# Side-chain swaps in a minibinder against a Eubacteriales aldehyde dehydrogenase

This site on a Eubacteriales aldehyde dehydrogenase presents a mixed chemical problem: an exposed strand edge lies beside a surface where hydrophobic side chains mingle with charged and polar ones. A binder has to cover the greasy parts without stranding the polar groups. All structures and binding effects described here are computed, and only experiments could confirm them.

Target sequence: MKKDLEQQIYFEDMEIGDKVVSVGRTITEADIVSFAGLTGDYNTLHTDAEFAKGSIAGQRLAHGMLPLTYSSGLFTRTSYNQAMMAQMAALTEINWKFKKPVLIGDTIHVEQEVIEKADPRPESDMGKVIFLRTIFNQRGEIVQQGEFKQLIRKYPK

Starting design, a 67-residue minibinder: GPSVEIVPLRPDKVKLIFRDMTEMQAFLFSVPYVSGVSDMGNATLTIRLEEEDGKPVVYVKARKDPN

The two are predicted to dock like this:
């Protein structure tokens, strides 16, 4: 029989400990150039290779917001997001820590886990979920990590 | 271009008012306060996304991590 490609999960289906791992994405010079153009952030740390030689990283580094931004695209491509995305009502808060730089040539991936689930307004058609999102590099180091707090729709009545 | 209204609330907190979701999605991370903190390392950024009078409003708080 044909595979059912319309898998959906609702707030009630989500469980603490649900976890997904994304594919990797290699960060290239083109990514940094494009992100600078998109955002207007042309800080010399990201765009001036000669200047960056004198920096702590010894070379150009990605904008701190680039891995966070890209992590949403990486999560979007996971089966978990594909199953839940129609029920995502709102992103309400991000709490985010920047731990290590990301350099040209690094490959990052995302692990995302449900760490909290709350229903403070049981009459509402939405519940609250907190995801822990972790960005790793190719050496297994955590480069950025934080919480995404979202409202997820409940089963229709 | 962006017409983001920036409202300082405290030395470590700002309120950003965007015209619509498209402007917010395109420019939130390029606002100098947000981008500057994200480049520092050993920092925690708290971003709360809300809606006021039909507009996206974002509260951004920055804290240098003790480690």
């Amino acid at each position: 029989m044909k595979k059912d490609l319309e898998q959906q999960i609702y707030f009630e289906d989500m469980e603490i400990g649900d976890k997904v791992v994304s594919v990797g994405r290699t960060i290239t010079e083109a990514d940094i150039v494009s992100f600078a153009g998109l955002t207007g952030d042309y800080n010399t740390l990201h765009t001036d290779a000669e200047f960056a030689k004198g920096s702590i990283a010894g070379q150009r580094l990605a904008h701190g917001m680039l891995p966070l931004t890209y992590s949403s695209g990486l999560f979007t491509r996971t089966s978990y997001n594909q199953a839940m995305m129609a029920q995502m009502a709102a992103l309400t808060e991000i709490n985010w820590k920047f731990k290590k730089p990301v350099l040209i040539g690094d490959t990052i991936h995302v692990e995302q886990e449900v760490i909290e689930k709350a229903d403070p307004r049981p009459e509402s058609d939405m519940g609250k979920v907190i995801f822990l999102r972790t960005i790793f590099n190719q050496r297994g180091e955590i480069v950025q990590q934080g919480e995404f707090k979202q409202l997820i729709r409940k089963y229709p009545k | 271009g962006p017409s983001v209204e920036i409202v300082p609330l405290r030395p470590d907190k700002v309120k950003l008012i965007f015209r619509d979701m498209t402007e917010m999605q395109a420019f939130l991370f390029s606002v100098p306060y947000v981008s500057g903190v994200s480049d520092m390392g050993n920092a925690t950024l708290t971003i709360r996304l809300e809606e006021e009078d039909g507009k996206p409003v974002v509260y951004v708080k920055a804290r240098k991590d003790p480690n």

In the starting model, the binder's third strand pairs with the target's strand between Thr92 and Phe98, while its first helix lies against the target's Thr39, His46 and Met65. Every swap is made in the binder, on the best design so far.

Candidate 1. The modeled complex suggests that Phe27→Pro/Asn42→Glu loosens binding, and no reliable pose emerges. The binder's helical Phe27 only grazes the target's Leu38, while its Asn42 pairs through the backbone with the target's Phe98. Proline may disrupt the helix, but the two effects cannot be separated.

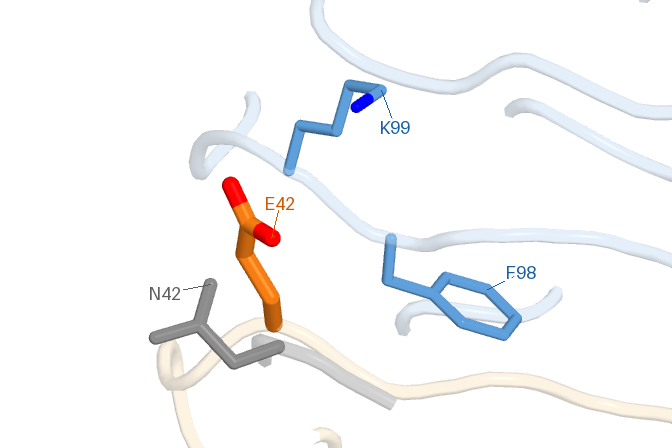
Asn42→Glu near the target's Phe98 and Lys99, with the old side chain gray, the new one orange and target residues blue. In every panel, a dashed line is a polar contact in that particular model; the text goes by what most predictions agree on, which may be fewer bonds.

Candidate 2. With Ser35→Asn/Ala43→Val/Leu45→Gln, predicted binding weakens sharply and the pose becomes uncertain. The binder's Ser35 sits at the fringe of the target's Asp41, and its Ala43 belongs to the paired strand. Its Leu45 nestles against the target's Met65 and Phe98, where a polar glutamine is plausibly a poor substitute.

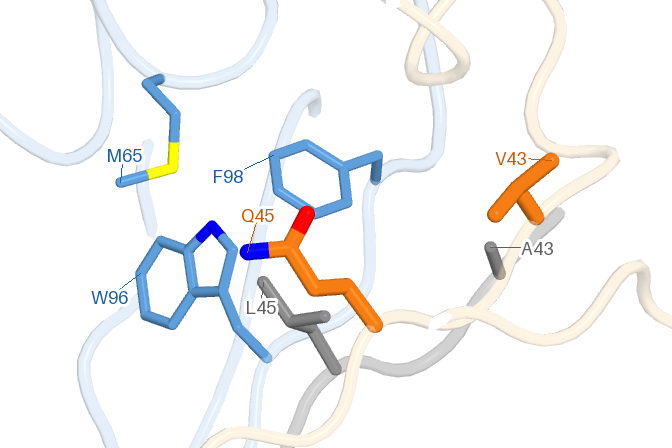
Leu45→Gln and Ala43→Val with the target's Met65, Trp96 and Phe98.

Candidate 3. Once Phe29→Tyr/Ser30→Lys/Asp39→Glu is introduced, binding is expected to decrease greatly, with no dependable placement. In the binder's helix, Phe29 and Ser30 touch the target's Met65 and Thr39, respectively, and Asp39 hydrogen-bonds to the target's His46 and Gly64 backbone. All three replacements are larger, so crowding is possible.

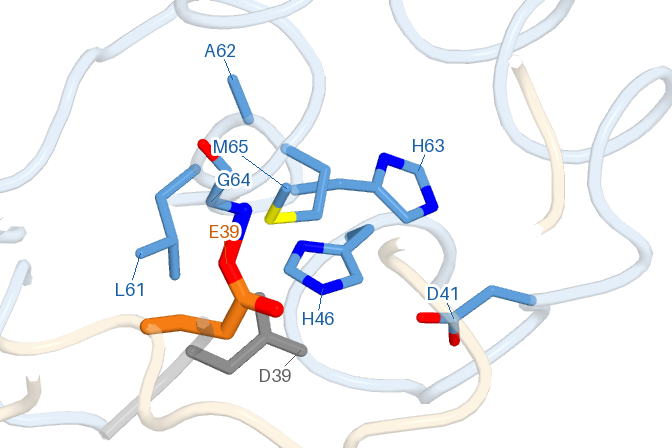
Asp39→Glu among the target's Asp41, His46, Gly64 and neighboring residues.

Candidate 4. The predicted effect of Ala26→Lys/Ser30→Asn/Leu45→Pro is strongly unfavorable, leaving the docking unresolved. The binder's Ala26 has no lasting contact, and its Ser30 rests on the target's Thr39. Proline is the likeliest culprit, since it lacks the amide hydrogen that position 45 can offer when pairing with the target's Trp96.

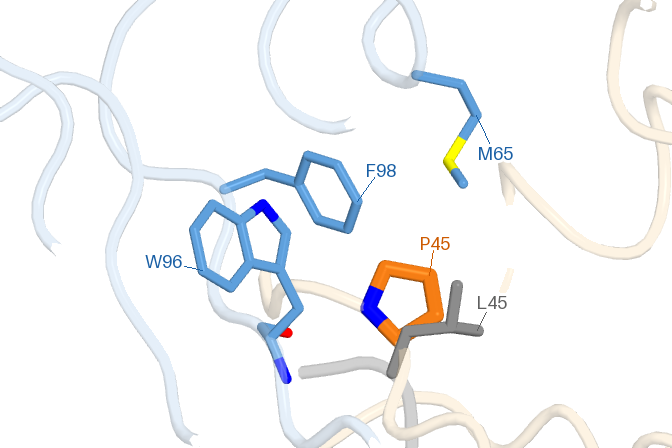
Leu45→Pro laid onto the earlier design's pose, with the target's Met65, Trp96 and Phe98.

Candidate 5. Modeling suggests that Ser35→Asp loosens binding, and the complex cannot be placed with confidence. The original serine just brushes the target's Asp41, which already has the binder's Asp39 nearby. Another carboxylate probably concentrates too much negative charge there.

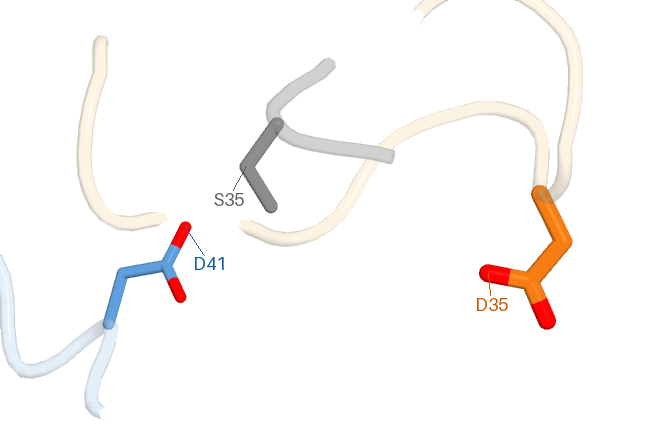
Ser35→Asp laid onto the earlier design's pose, beside the target's Asp41.

Candidate 6. With Gly41→Met, predicted binding holds steady. This binder loop glycine scarcely reaches the target's Phe98, whereas methionine extends to the target's Ile56, Lys100 and Pro101. The added contact brings no clear gain, and glycine stays.

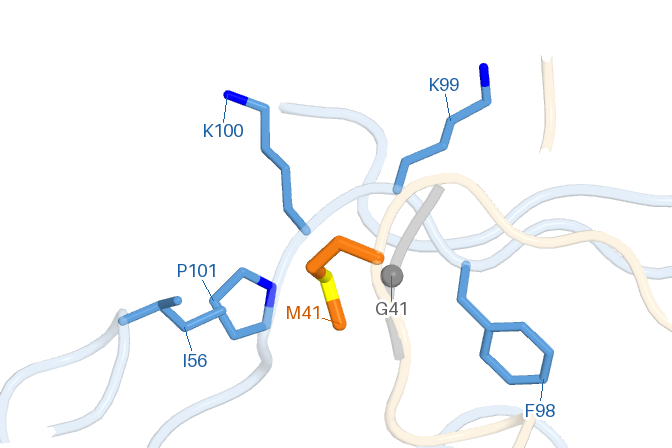
Gly41→Met with the target's Ile56 and the stretch from Phe98 to Pro101.

Candidate 7. Once Ala43→Asp/Thr46→Ile/Leu49→Glu is applied, binding is expected to fall steeply, and no credible pose remains. All three sit on the binder's pairing strand. Isoleucine cannot reproduce the hydrogen bond from Thr46 to the target's Asn95, and glutamate replaces a leucine lying against the target's Leu91 and Thr92. Both new acids may also be repelled or poorly solvated.

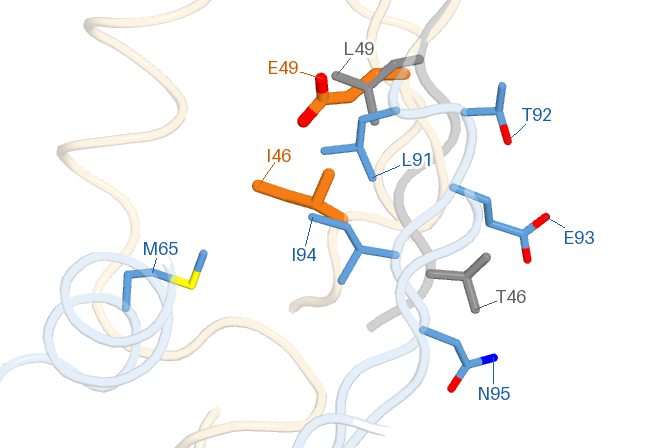
Leu49→Glu and Thr46→Ile laid onto the earlier design's pose, with the target's Met65 and Leu91 through Asn95.

Candidate 8. The computed effect of Arg48→Lys is neutral. On the binder's strand, arginine forms a salt bridge with the target's Glu93, while lysine only leans against it. The bridge therefore seems to contribute little, and arginine is retained.

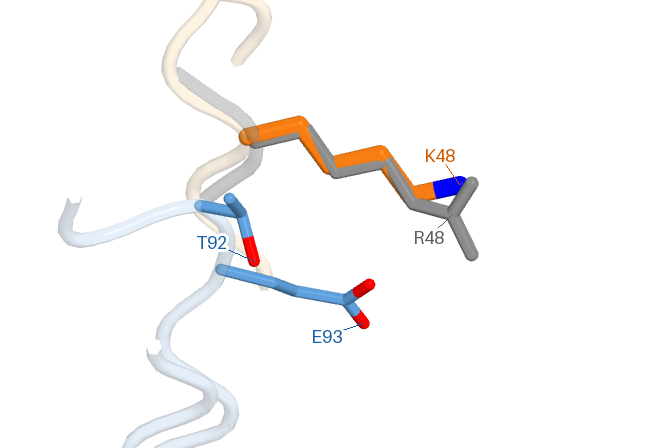
Arg48→Lys beside the target's Thr92 and Glu93.

Candidate 9. The model suggests that Ala26→Tyr/Leu45→Tyr/Asp65→Asn loosens binding greatly, yielding no trustworthy arrangement. The binder's Ala26 makes no steady contact, and its loop residue Asp65 hardly meets the target's Lys97. Tyrosine at 45 may be too bulky for the space by the target's Met65 and Phe98. Like glutamine and proline there, however, it is not tested alone.

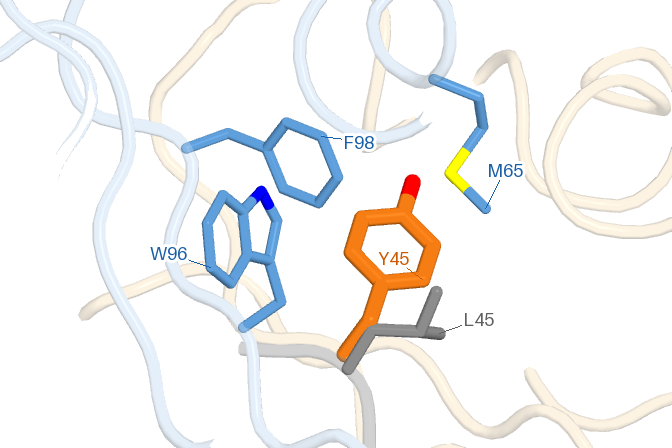
Leu45→Tyr with the target's Met65, Trp96 and Phe98.

Candidate 10. With Ser38→Val, predicted binding improves. This binder helix position keeps the target's Gly64 and Phe98 as neighbors but loses Met65, and a small hydrocarbon likely suits the aromatic ring better than a hydroxyl does. Nearby, the binder's Met40 settles onto the target's Ile56 and Leu61, although its Thr44 no longer rests on the target's Lys97. This becomes the best design so far.

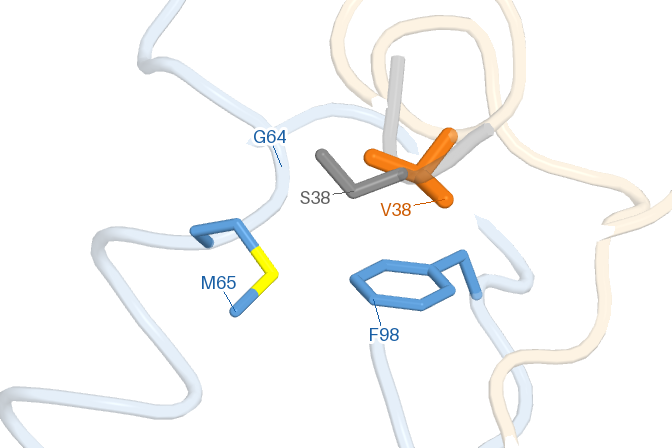
Ser38→Val with the target's Gly64, Met65 and Phe98.

Candidate 11. Once Asp20→Asn/Glu23→Leu/Met40→Glu is introduced, binding is expected to increase greatly. Binder positions 20 and 23 make no steady target contact before or after. In the binder's loop, Glu40 keeps methionine's packing on the target's Leu45 and Ile56, gives up Leu61, and adds a hydrogen bond to the Ile56 backbone.

The binder's helix also gains contacts, Phe27 with the target's Met65 and Val31 with the target's Phe35 and Thr39, while its Val38 leaves the target's Gly64. The new hydrogen bond and a better-seated helix could both contribute, but no swap is isolated. All three are carried forward.

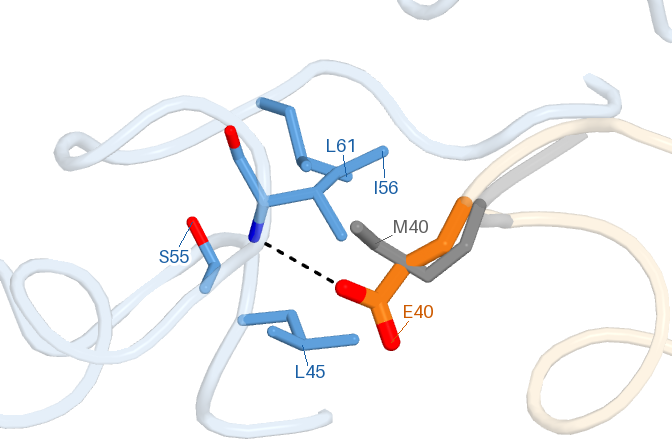
Met40→Glu with the target's Leu45, Ser55, Ile56 and Leu61.

Candidate 12. The predicted effect of Phe27→Leu/Val31→Phe is unfavorable. Leucine loses the contacts that the binder's Phe27 makes with the target's Met65 and Thr69. Phenylalanine at 31 still meets the target's Phe35, Thr39 and Met65, but both it and the binder's Pro32 lose the target's Asp41. Moving the aromatic bulk along the helix apparently spoils the fit.

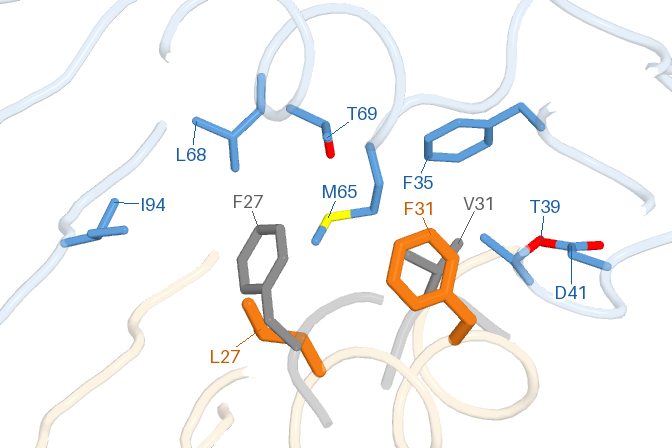
Val31→Phe and Phe27→Leu with target residues including Phe35, Thr39, Met65 and Thr69.

Candidate 13. Modeling suggests that Val31→Trp/Gly41→Asp loosens binding severely, with no settled pose. The binder's Val31 is surrounded by the target's Phe35, Thr39, Asp41 and Met65, and tryptophan may overfill that space. The binder's Gly41 only skims the target's Phe98 and Lys99, though an aspartate there could also strain the loop.

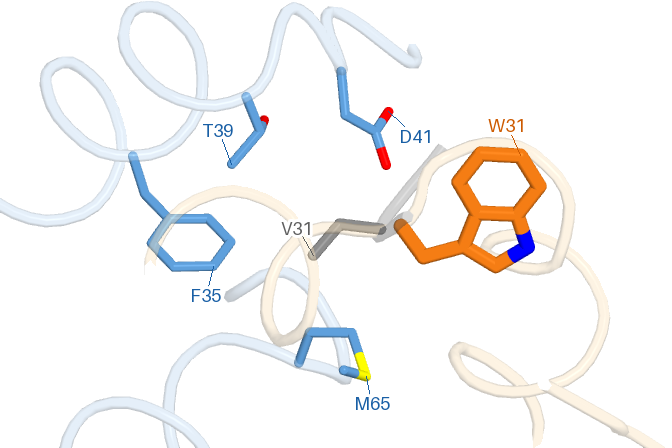
Val31→Trp among the target's Phe35, Thr39, Asp41 and Met65.

Candidate 14. With Ser35→Asp/Asp39→Ser, predicted binding improves. The binder's Ser35 had been hydrogen-bonded to the target's Asp41; aspartate instead bonds to the target's Asn43 and His46, despite the like charge nearby. Serine at 39 gives up the target's His46 but keeps the bond to the Gly64 backbone. The binder's Leu23 now reaches the target's Leu91, which its Leu49 releases, and its Phe27 gains the target's Leu68.

Unlike candidate 5, this pair relocates an acid rather than adding one, which may explain the different result, although the intervening swaps could matter too. Both swaps are kept.

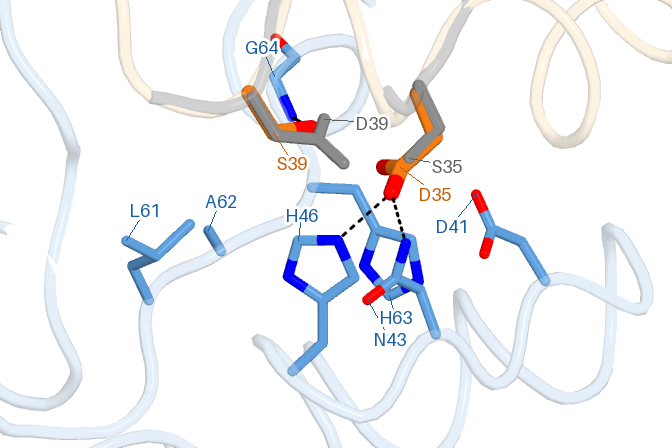
Asp39→Ser and Ser35→Asp with target residues including Asp41, Asn43, His46 and Gly64.

Candidate 15. Once Asp35→Glu/Asp65→Asn is applied, binding is expected to decrease sharply. The longer acid at binder position 35 remains near the target's Asp41 but abandons Asn43 and His46, bonding instead to the backbone of Gly64 and Met65. The binder's Leu23 loses the target's Leu91, and its Phe27 loses the target's Leu68 and Thr69, suggesting a displaced helix. The swap at binder position 65 removes only a faint touch with the target's Lys97, so glutamate is the likelier cause.

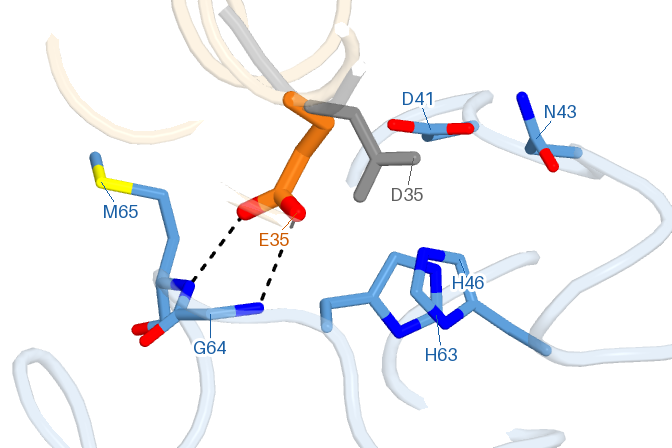
Asp35→Glu with the target's Asp41, Asn43, His46 and His63 through Met65.

Candidate 16. The computed effect of Ile47→Leu is neutral. The binder's strand keeps its backbone pairing with the target's Ile94 but loses side-chain packing there, implying that the backbone matters more at this position. Isoleucine stays.

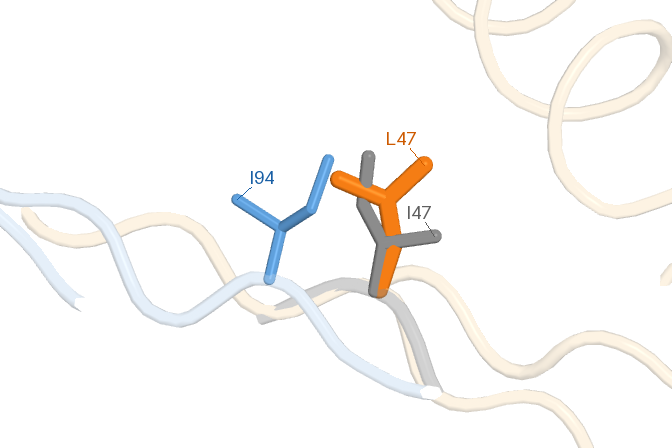
Ile47→Leu beside the target's Ile94.

Candidate 17. The modeled complex suggests that Arg48→Lys does not change binding. In this background, either binder side chain simply lies against the target's Glu93 without a salt bridge. The result agrees with candidate 8, and arginine remains.

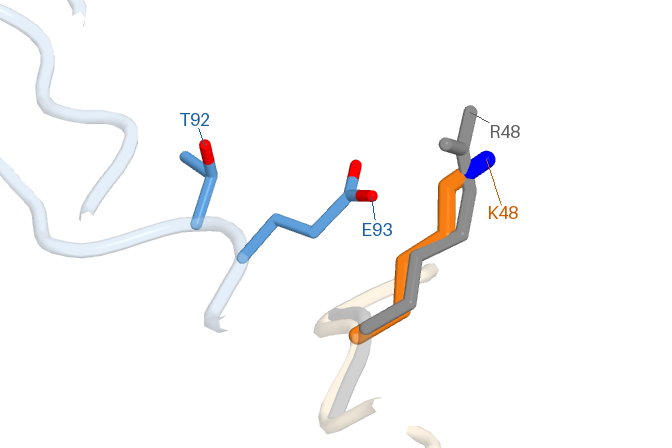
Arg48→Lys with the target's Thr92 and Glu93.

The best design overall is candidate 14, which carries Asp20→Asn/Glu23→Leu/Ser35→Asp/Ser38→Val/Asp39→Ser/Met40→Glu. Its interface is modeled with confidence, and it is predicted to bind far better than the starting design.

Final sequence: GPSVEIVPLRPDKVKLIFRNMTLMQAFLFSVPYVDGVVSEGNATLTIRLEEEDGKPVVYVKARKDPN

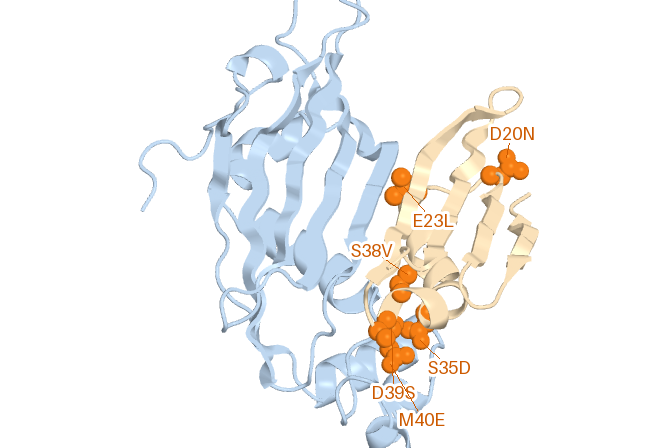
The final complex, with the target pale blue, the binder pale orange and side chains that differ from the start as orange spheres.

Against this target, the predictions favor a binder strand, residues 42 to 49, that pairs with the target's backbone from Thr92 to Phe98. Its Leu45 covers the target's Met65 and Phe98, and its Thr46 bonds to the target's Asn95, while positions 47 and 48 tolerate conservative swaps. On the binder's helix, they favor an aromatic Phe27 against the target's Met65, Leu68 and Thr69, a compact Val31 by the target's Phe35 and Thr39, Val38 against the target's Phe98, and Leu23 by the target's Leu91.

For the polar patch, the models prefer a short acid at binder position 35 for the target's Asn43 and His46, paired with a neutral Ser39 for the target's Gly64 backbone. The binder's Glu40 adds a bond to the target's Ile56 backbone. The predictions argue against acids at both 35 and 39 and, with less certainty because those swaps come in groups, against a longer acid at 35, large aromatics at 31, replacement of Leu45, and prolines or added acids in the helix and pairing strand where they meet the target.